An arginine stands on a helix among isoleucines and valines in the target, a DUF2624 domain-containing protein. Its charged tip and long aliphatic stem offer a binder both polar and hydrophobic contacts. The binder here is an antibody Fv.

Target sequence: MENVHPMIQQIVNQRINQVTADELYQQAVQFGIPISKDQAARVAGRVHGKNINLFDSAGQKTLRQILVEELGQNMAERLNRRFEELMAKYQ

Starting design: VH: QVQLVESGGGVVQPGRSLRLSCAASGFTFSNYNMHWVRQAPGKGLEWVAVMGSDGGNKDYVDSVKGRFTISRDNSKNTLYLQMNRLRAEDTAVYYCARSAGGKSYLLKPIIENNMAVWGQGTTVTVSS VL: DIQMTQSPSSLSASVGDRVTITCRASQGIQINLGWYQQKPGKAPKRLIYAAYKLDSGVPSRFSGSGSGTEFTLTISSVQPEDFVTYYCLQTGSLPLTFGGGTKVEIK

In silico complex, binder last:
Amino acid sequence: MENVHPMIQQIVNQRINQVTADELYQQAVQFGIPISKDQAARVAGRVHGKNINLFDSAGQKTLRQILVEELGQNMAERLNRRFEELMAKYQ
Amino acid sequence: QVQLVESGGGVVQPGRSLRLSCAASGFTFSNYNMHWVRQAPGKGLEWVAVMGSDGGNKDYVDSVKGRFTISRDNSKNTLYLQMNRLRAEDTAVYYCARSAGGKSYLLKPIIENNMAVWGQGTTVTVSS
Amino acid sequence: DIQMTQSPSSLSASVGDRVTITCRASQGIQINLGWYQQKPGKAPKRLIYAAYKLDSGVPSRFSGSGSGTEFTLTISSVQPEDFVTYYCLQTGSLPLTFGGGTKVEIK
């Protein structure tokens, strides 16, 4: 994760902090992870505008806590794995 | 194998219409944004239009707005460019191009407008 | 609209030379820039996307750098097949805009 190109980190952080419920739902569909629209709305509401940095330990801890609480351990881990797989292409 | 093949070019008089087609194969067409890019003889590349993967989002270079219409038929894996009121300055080789990957919200600026796969082009000549 | 100023418009080089091509954007585009190669009579081929990412199958002598408004394509040791035309493309906002192109000629 810290090996991801700095400008990719900036783009991803900007995008996640502006995310809407529908956008998050569609991203989960694209990752093949079956979350509900209500779950997507709760996660987006807790993430939007919080300036979470997905590439430092504090932001990763915050996001993990949100995902586990709203989606459960298994879905949170699957989303994180797909995100890491995506980021591995952008070092 | 991923392939794009343009057709429908030809020689037409100014003021006439022409419809270009781009046949796609070897990938899930409905997952990708598609573009038209043109190149006038001896000149550089000019982006012309984009069509979103779902058929909803489209945009054009100013010089063709109101005259050209981009469309797609996902059931036929085909992209189209309807060119009306053609002018001499529309003379070019027209390429269709596919975006780099499927949809991604997080990397949308990197993926959606980055033309990774190109056809070989079809020539449009507008002359009297 | 974002204007792309590509320089030089042409250059001459010998095989083995280091070649540098520059694009400048009229507004910040982060790393939303691609580099394309075009041989005479052929469709463009993408070399680099995201300013720095080398496309698969592209030789490692090609590299890209820059962010914001200034971007560079470098060929570390130009080969006979590299004496063709190169374009940058900004992909940060519509309408997409190409640079004017750089023709690399054999000296």

All structures and changes in binding described here come from computation, not measurement. Binder residues carry H: (heavy chain) or L: (light chain) and are numbered sequentially along each chain; unprefixed residues are the target's. Each round mutates the current lead, initially the starting design, and is compared with it.

## Round 1

Would dropping H:K108R + L:Q30G + L:I31P from the panel mean missing a better predicted binder?

Result: No, predicted binding declines sharply. In CDR-L1, L:Gln30 normally rests on Met7 and hydrogen-bonds to Gln14, while L:Ile31 covers Met7, Ile8 and Ile11. H:Lys108 in CDR-H3 only grazes Arg15. The variant cannot be placed reliably, perhaps because glycine and proline remove contacts and reshape CDR-L1.

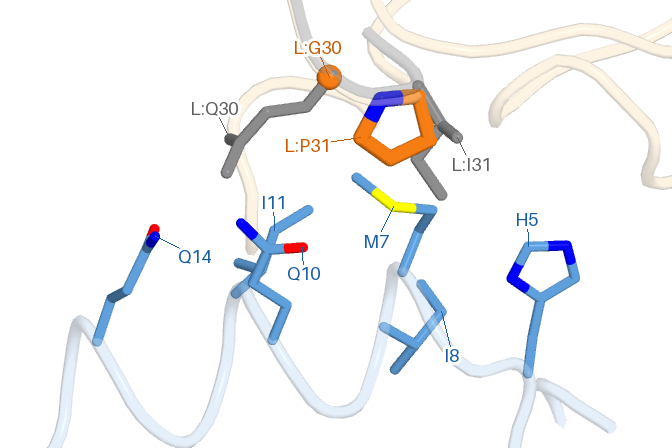
L:I31P and L:Q30G near Met7, Ile8, Ile11 and Gln14, overlaid on the earlier pose, with old side chains gray, new ones orange and target residues blue. The close-ups each come from a single predicted structure, whose polar contacts are dashed; a bond that most other predictions lack is treated as absent in the text.

## Round 2

Indicate whether H:G102D + H:K103Y raises, lowers or preserves predicted binding.

Result: It raises it, and this variant becomes the current lead. In CDR-H3, H:Gly102 has no lasting contact, whereas aspartate forms a salt bridge with Lys89. H:Lys103 only brushes Gln30, whereas tyrosine lays its ring against it. Either or both could account for the gain.

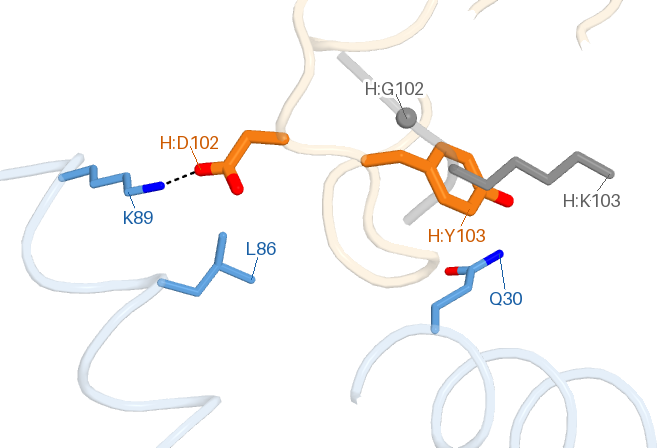
H:K103Y and H:G102D with Gln30, Leu86 and Lys89.

## Round 3

Could H:Y103F + L:Y52R boost affinity for the target?

Result: No, predicted affinity falls steeply, and no dependable pose emerges. In the current lead, H:Tyr103 lies against Gln30, while L:Tyr52 in CDR-L2 contacts His5 and Ile8 and hydrogen-bonds to the Tyr90 backbone. Trading that ring for a flexible, charged arginine seems harsher than removing the hydroxyl from H:Tyr103, but the effects are not separated.

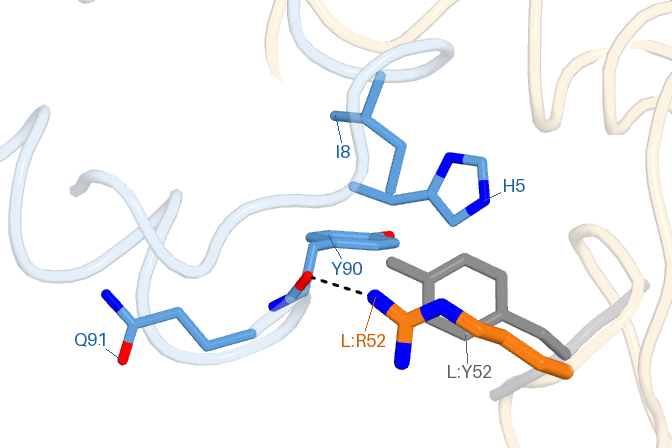
L:Y52R with His5, Ile8, Tyr90 and Gln91.

## Round 4

Could H:Y103E + H:Y105F + L:N32F give the binder a tighter hold?

Result: Yes, a tighter hold is predicted, making this the current lead. H:Glu103 gives up tyrosine's packing and only skims Gln27 and Gln30. H:Phe105 loses tyrosine's hydrogen bonds to Glu23 and the Arg15 backbone, but keeps its own backbone bonds to Arg15 and Gln27 and lies against Arg15, Val19, Glu23 and Gln27. In CDR-L1, L:Phe32 reaches Ile11, where asparagine has no stable contact. Added hydrophobic contact plausibly outweighs the lost bonds.

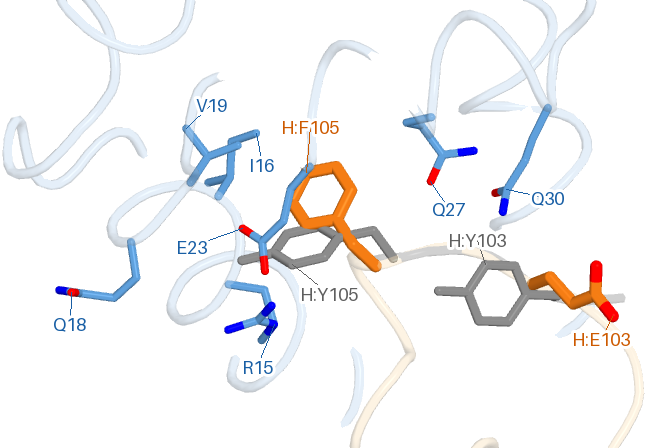
H:Y105F and H:Y103E with Arg15, Val19, Glu23, Gln27 and Gln30.

## Round 5

Can I order L:K53N without worrying about losing binding?

Result: No, binding is predicted to drop. L:Lys53 in CDR-L2 hydrogen-bonds to the Lys89 backbone, while asparagine rests against Tyr90 instead. The shorter side chain probably cannot span the gap to that backbone.

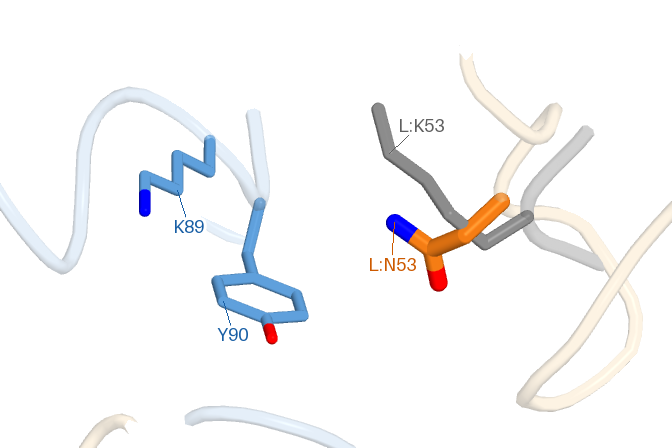
L:K53N with Lys89 and Tyr90.

## Round 6

Would leaving out H:L106I + H:I110V + L:Y52K mean missing a better predicted binder?

Result: No, computed binding is far weaker, with no trustworthy pose. In the current lead, H:Leu106 nestles among Val12, Arg15, Ile16 and Phe83, H:Ile110 touches Ile8 and Ile11, and L:Tyr52 meets His5 and Ile8. The mutations move a branch point, shorten a side chain and replace a ring with a charge. Any of these could spoil a close hydrophobic fit.

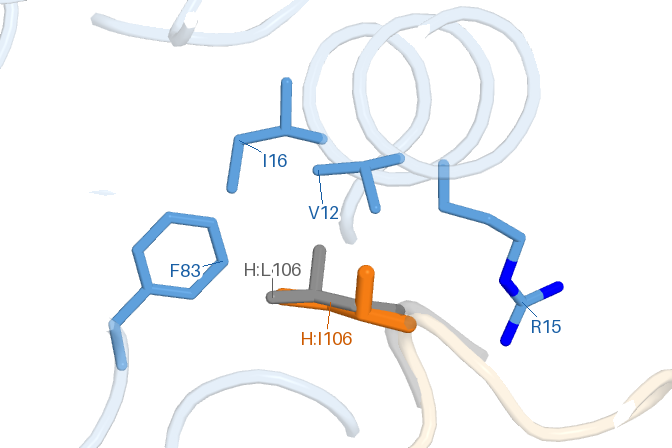
H:L106I with Val12, Arg15, Ile16 and Phe83.

## Round 7

Does H:L107F + L:F32R raise, lower or preserve predicted binding?

Result: It lowers it greatly, and the complex cannot be modelled with confidence. H:Leu107 normally fits against Leu86, Met87 and Tyr90, and L:Phe32 against Ile11. Phenylalanine may be too bulky for the first spot, or arginine too polar for the second.

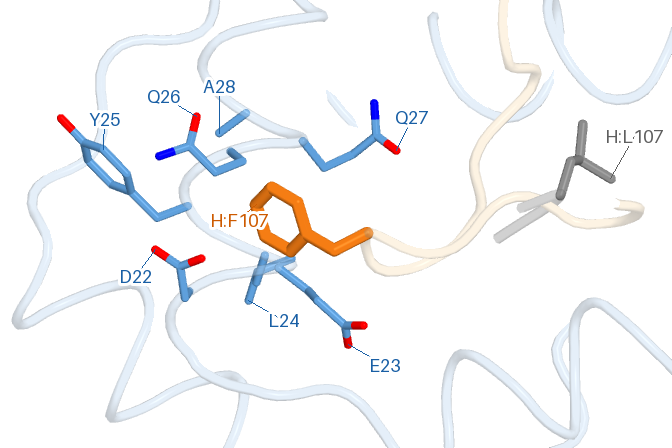
H:L107F overlaid on the earlier pose, with the target stretch from Asp22 to Ala28.

## Round 8

Could H:P109Y + L:I31L + L:Y52I strengthen binding?

Result: No, modelled binding is much weaker, and the pose is uncertain. In the current lead, H:Pro109 sits on Ile11 and Arg15, while L:Ile31 and L:Tyr52 together cover His5, Met7, Ile8 and Ile11. The replacements are all largely hydrophobic, which suggests that shape, or proline's restraint on the loop, also matters.

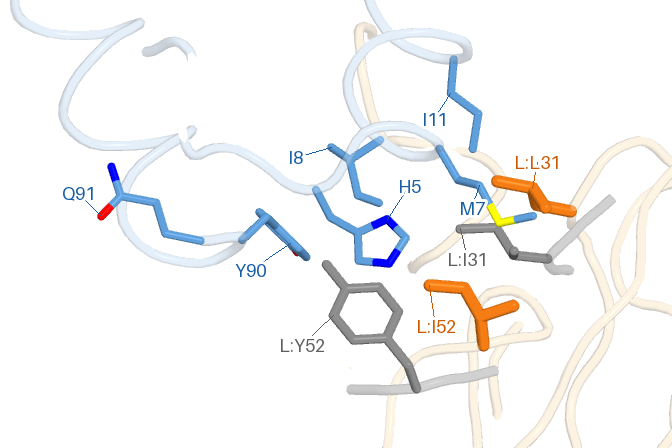
L:I31L and L:Y52I with His5, Met7, Ile8, Ile11 and Tyr90.

## Round 9

Could H:S104N + H:P109V + H:I110M tighten the binder's grip?

Result: No, the predicted grip is far looser. H:Asn104 touches Leu86 but loses serine's hydrogen bond to Gln27. H:Val109 loses proline's contacts with Ile11 and Arg15, although H:Met110 still reaches Ile8 and Ile11. H:Phe105 also parts from Glu23, and H:Leu107 from Met87, suggesting that the disturbance spreads along CDR-H3.

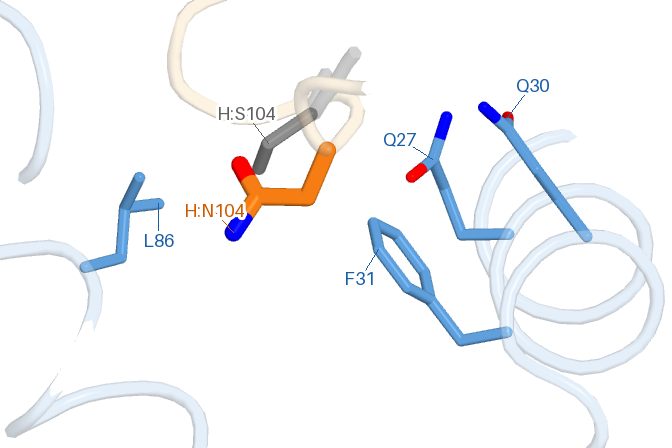
H:S104N with Gln27, Gln30, Phe31 and Leu86.

## Round 10

Can I order H:F105Y and expect to lose no binding?

Result: No, predicted binding weakens. Tyrosine keeps the backbone hydrogen bonds to Arg15 and Gln27 but loses phenylalanine's packing on Arg15, Val19, Glu23 and Gln27. This lone reversal supports phenylalanine in the current lead. Tyrosine does pack here in earlier designs, so the hydroxyl's cost may depend on its surroundings.

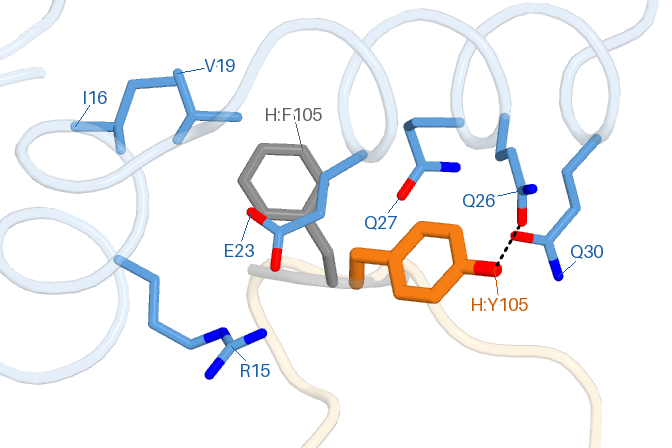
H:F105Y with Arg15, Val19, Glu23 and Gln27.

## Round 11

If I drop L:I31L + L:Y52F from the panel, do I miss a better predicted binder?

Result: No, computed binding declines. L:Leu31 keeps Met7 and Ile8 but exchanges Ile11 for His5. L:Phe52 touches His5 and Ile8 just as tyrosine does. Losing Ile11 is the visible cost, though the missing hydroxyl could also contribute.

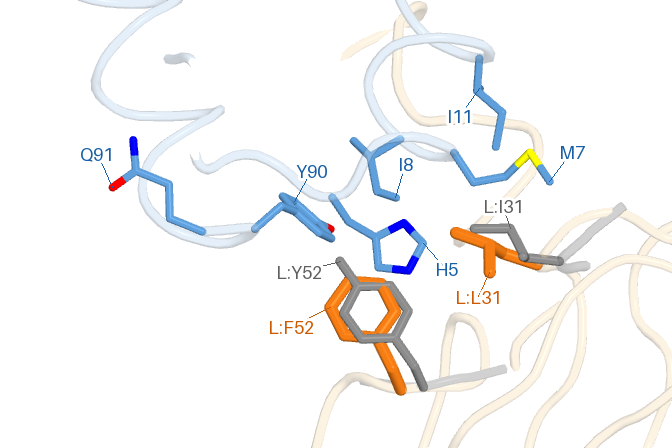
L:I31L and L:Y52F with His5, Met7, Ile8, Ile11 and Tyr90.

## Round 12

Indicate whether H:L106S raises, lowers or preserves predicted binding.

Result: It lowers it drastically, leaving no reliable pose. Leucine fills the space among Val12, Arg15, Ile16 and Phe83, which small, polar serine presumably leaves empty. Because this mutation stands alone, it points directly to H:Leu106 as an anchor.

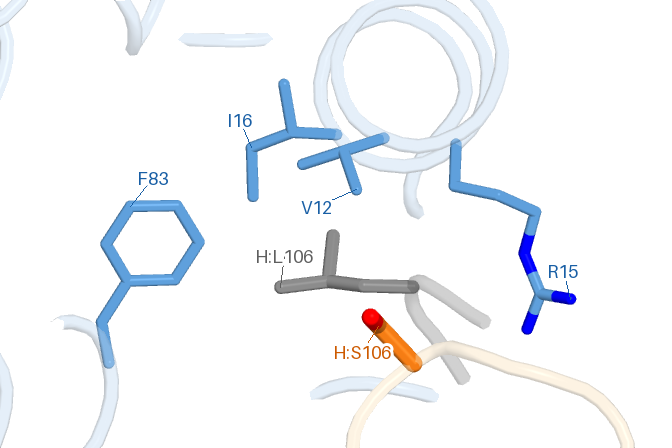
H:L106S with Val12, Arg15, Ile16 and Phe83.

## Round 13

Could H:P109T + H:I110T boost affinity?

Result: No, predicted affinity plunges, and the binder finds no convincing placement. H:Pro109 and H:Ile110 normally cover Ile8, Ile11 and Arg15 between them. Two threonines bring hydroxyls to a mostly nonpolar surface and may loosen the loop.

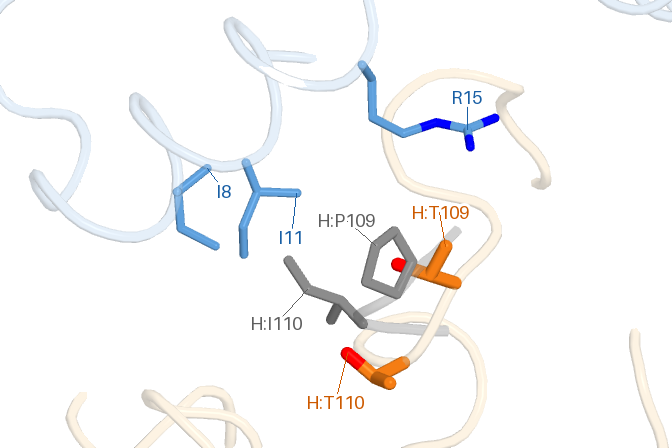
H:P109T and H:I110T with Ile8, Ile11 and Arg15.

## Round 14

Could H:D102P + H:F105G + H:L106F give a firmer hold on the target?

Result: No, the modelled hold is much looser, and the pose shifts. H:Asp102 has no persistent contact in the current lead, nor does proline. H:Gly105 only brushes Gln26 and Gln27. H:Phe106 leaves Val12, Ile16 and Phe83 to take over the former H:Phe105 site on Arg15, Val19, Glu23 and Gln27. H:Leu107 moves from Met87 and Tyr90 to Gln27 and Phe83, and H:Ser104 loses its bond to Gln27. The loop appears to slip by one residue, refilling some sites while abandoning others.

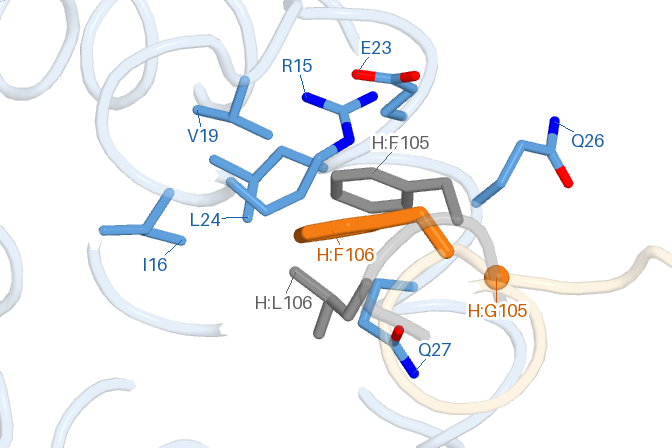
H:L106F and H:F105G near Arg15, Val19, Glu23 and Gln27, with the old binder overlaid on the new pose.

## Round 15

Can I order H:I111F without fear of weaker binding?

Result: Yes, binding is predicted to improve, and this becomes the current lead. Both isoleucine and phenylalanine at this CDR-H3 position only graze Tyr90, so their contacts do not explain the gain. H:Asp102 acquires a backbone hydrogen bond to Gln30, hinting at an indirect effect on the loop.

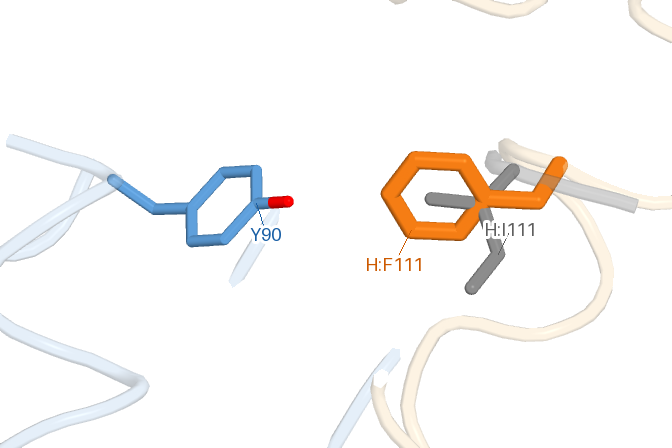
H:I111F with Tyr90.

## What the target wants

The best design carries H:G102D + H:K103E + H:Y105F + H:I111F + L:N32F. It is predicted to bind far better than the starting design, with a confidently modelled interface.

Final design: VH: QVQLVESGGGVVQPGRSLRLSCAASGFTFSNYNMHWVRQAPGKGLEWVAVMGSDGGNKDYVDSVKGRFTISRDNSKNTLYLQMNRLRAEDTAVYYCARSAGDESFLLKPIFENNMAVWGQGTTVTVSS VL: DIQMTQSPSSLSASVGDRVTITCRASQGIQIFLGWYQQKPGKAPKRLIYAAYKLDSGVPSRFSGSGSGTEFTLTISSVQPEDFVTYYCLQTGSLPLTFGGGTKVEIK

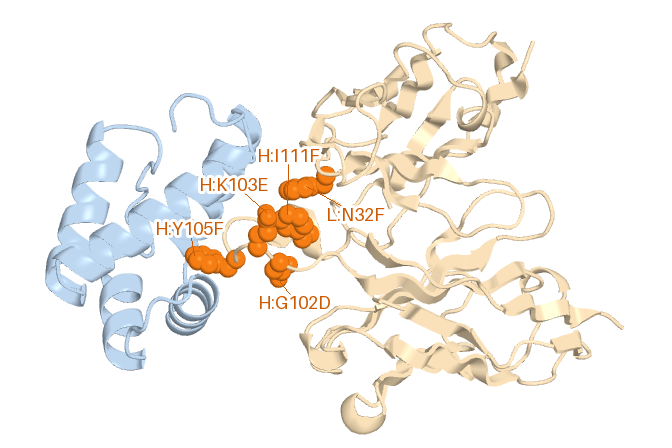
The final complex, with the target pale blue, the binder pale orange and side chains that differ from the start as orange spheres.

The predictions favor a closely fitted hydrophobic CDR-H3, with H:Phe105 across Arg15, Val19, Glu23 and Gln27, and H:Leu106 against Val12, Ile16 and Phe83. They also favor H:Phe111, though it has little direct contact. H:Leu107 covers Leu86, Met87 and Tyr90, while H:Pro109, H:Ile110, L:Ile31, L:Phe32 and L:Tyr52 line the stretch from His5 to Arg15. Evidence for these last six comes only from combined mutations.

Around this core, the models favor polar groups with the right reach: H:Ser104 to Gln27 and L:Lys53 to the Lys89 backbone. In the final model, H:Glu103 supplies the salt bridge to Lys89 and hydrogen-bonds to Tyr90, while its backbone and that of H:Asp102 bond to Gln30.

The predictions argue against small polar or charged side chains on the hydrophobic patches, against mutation sets that remove H:Pro109 or H:Phe105, and against assuming that a similar side chain will fit equally well.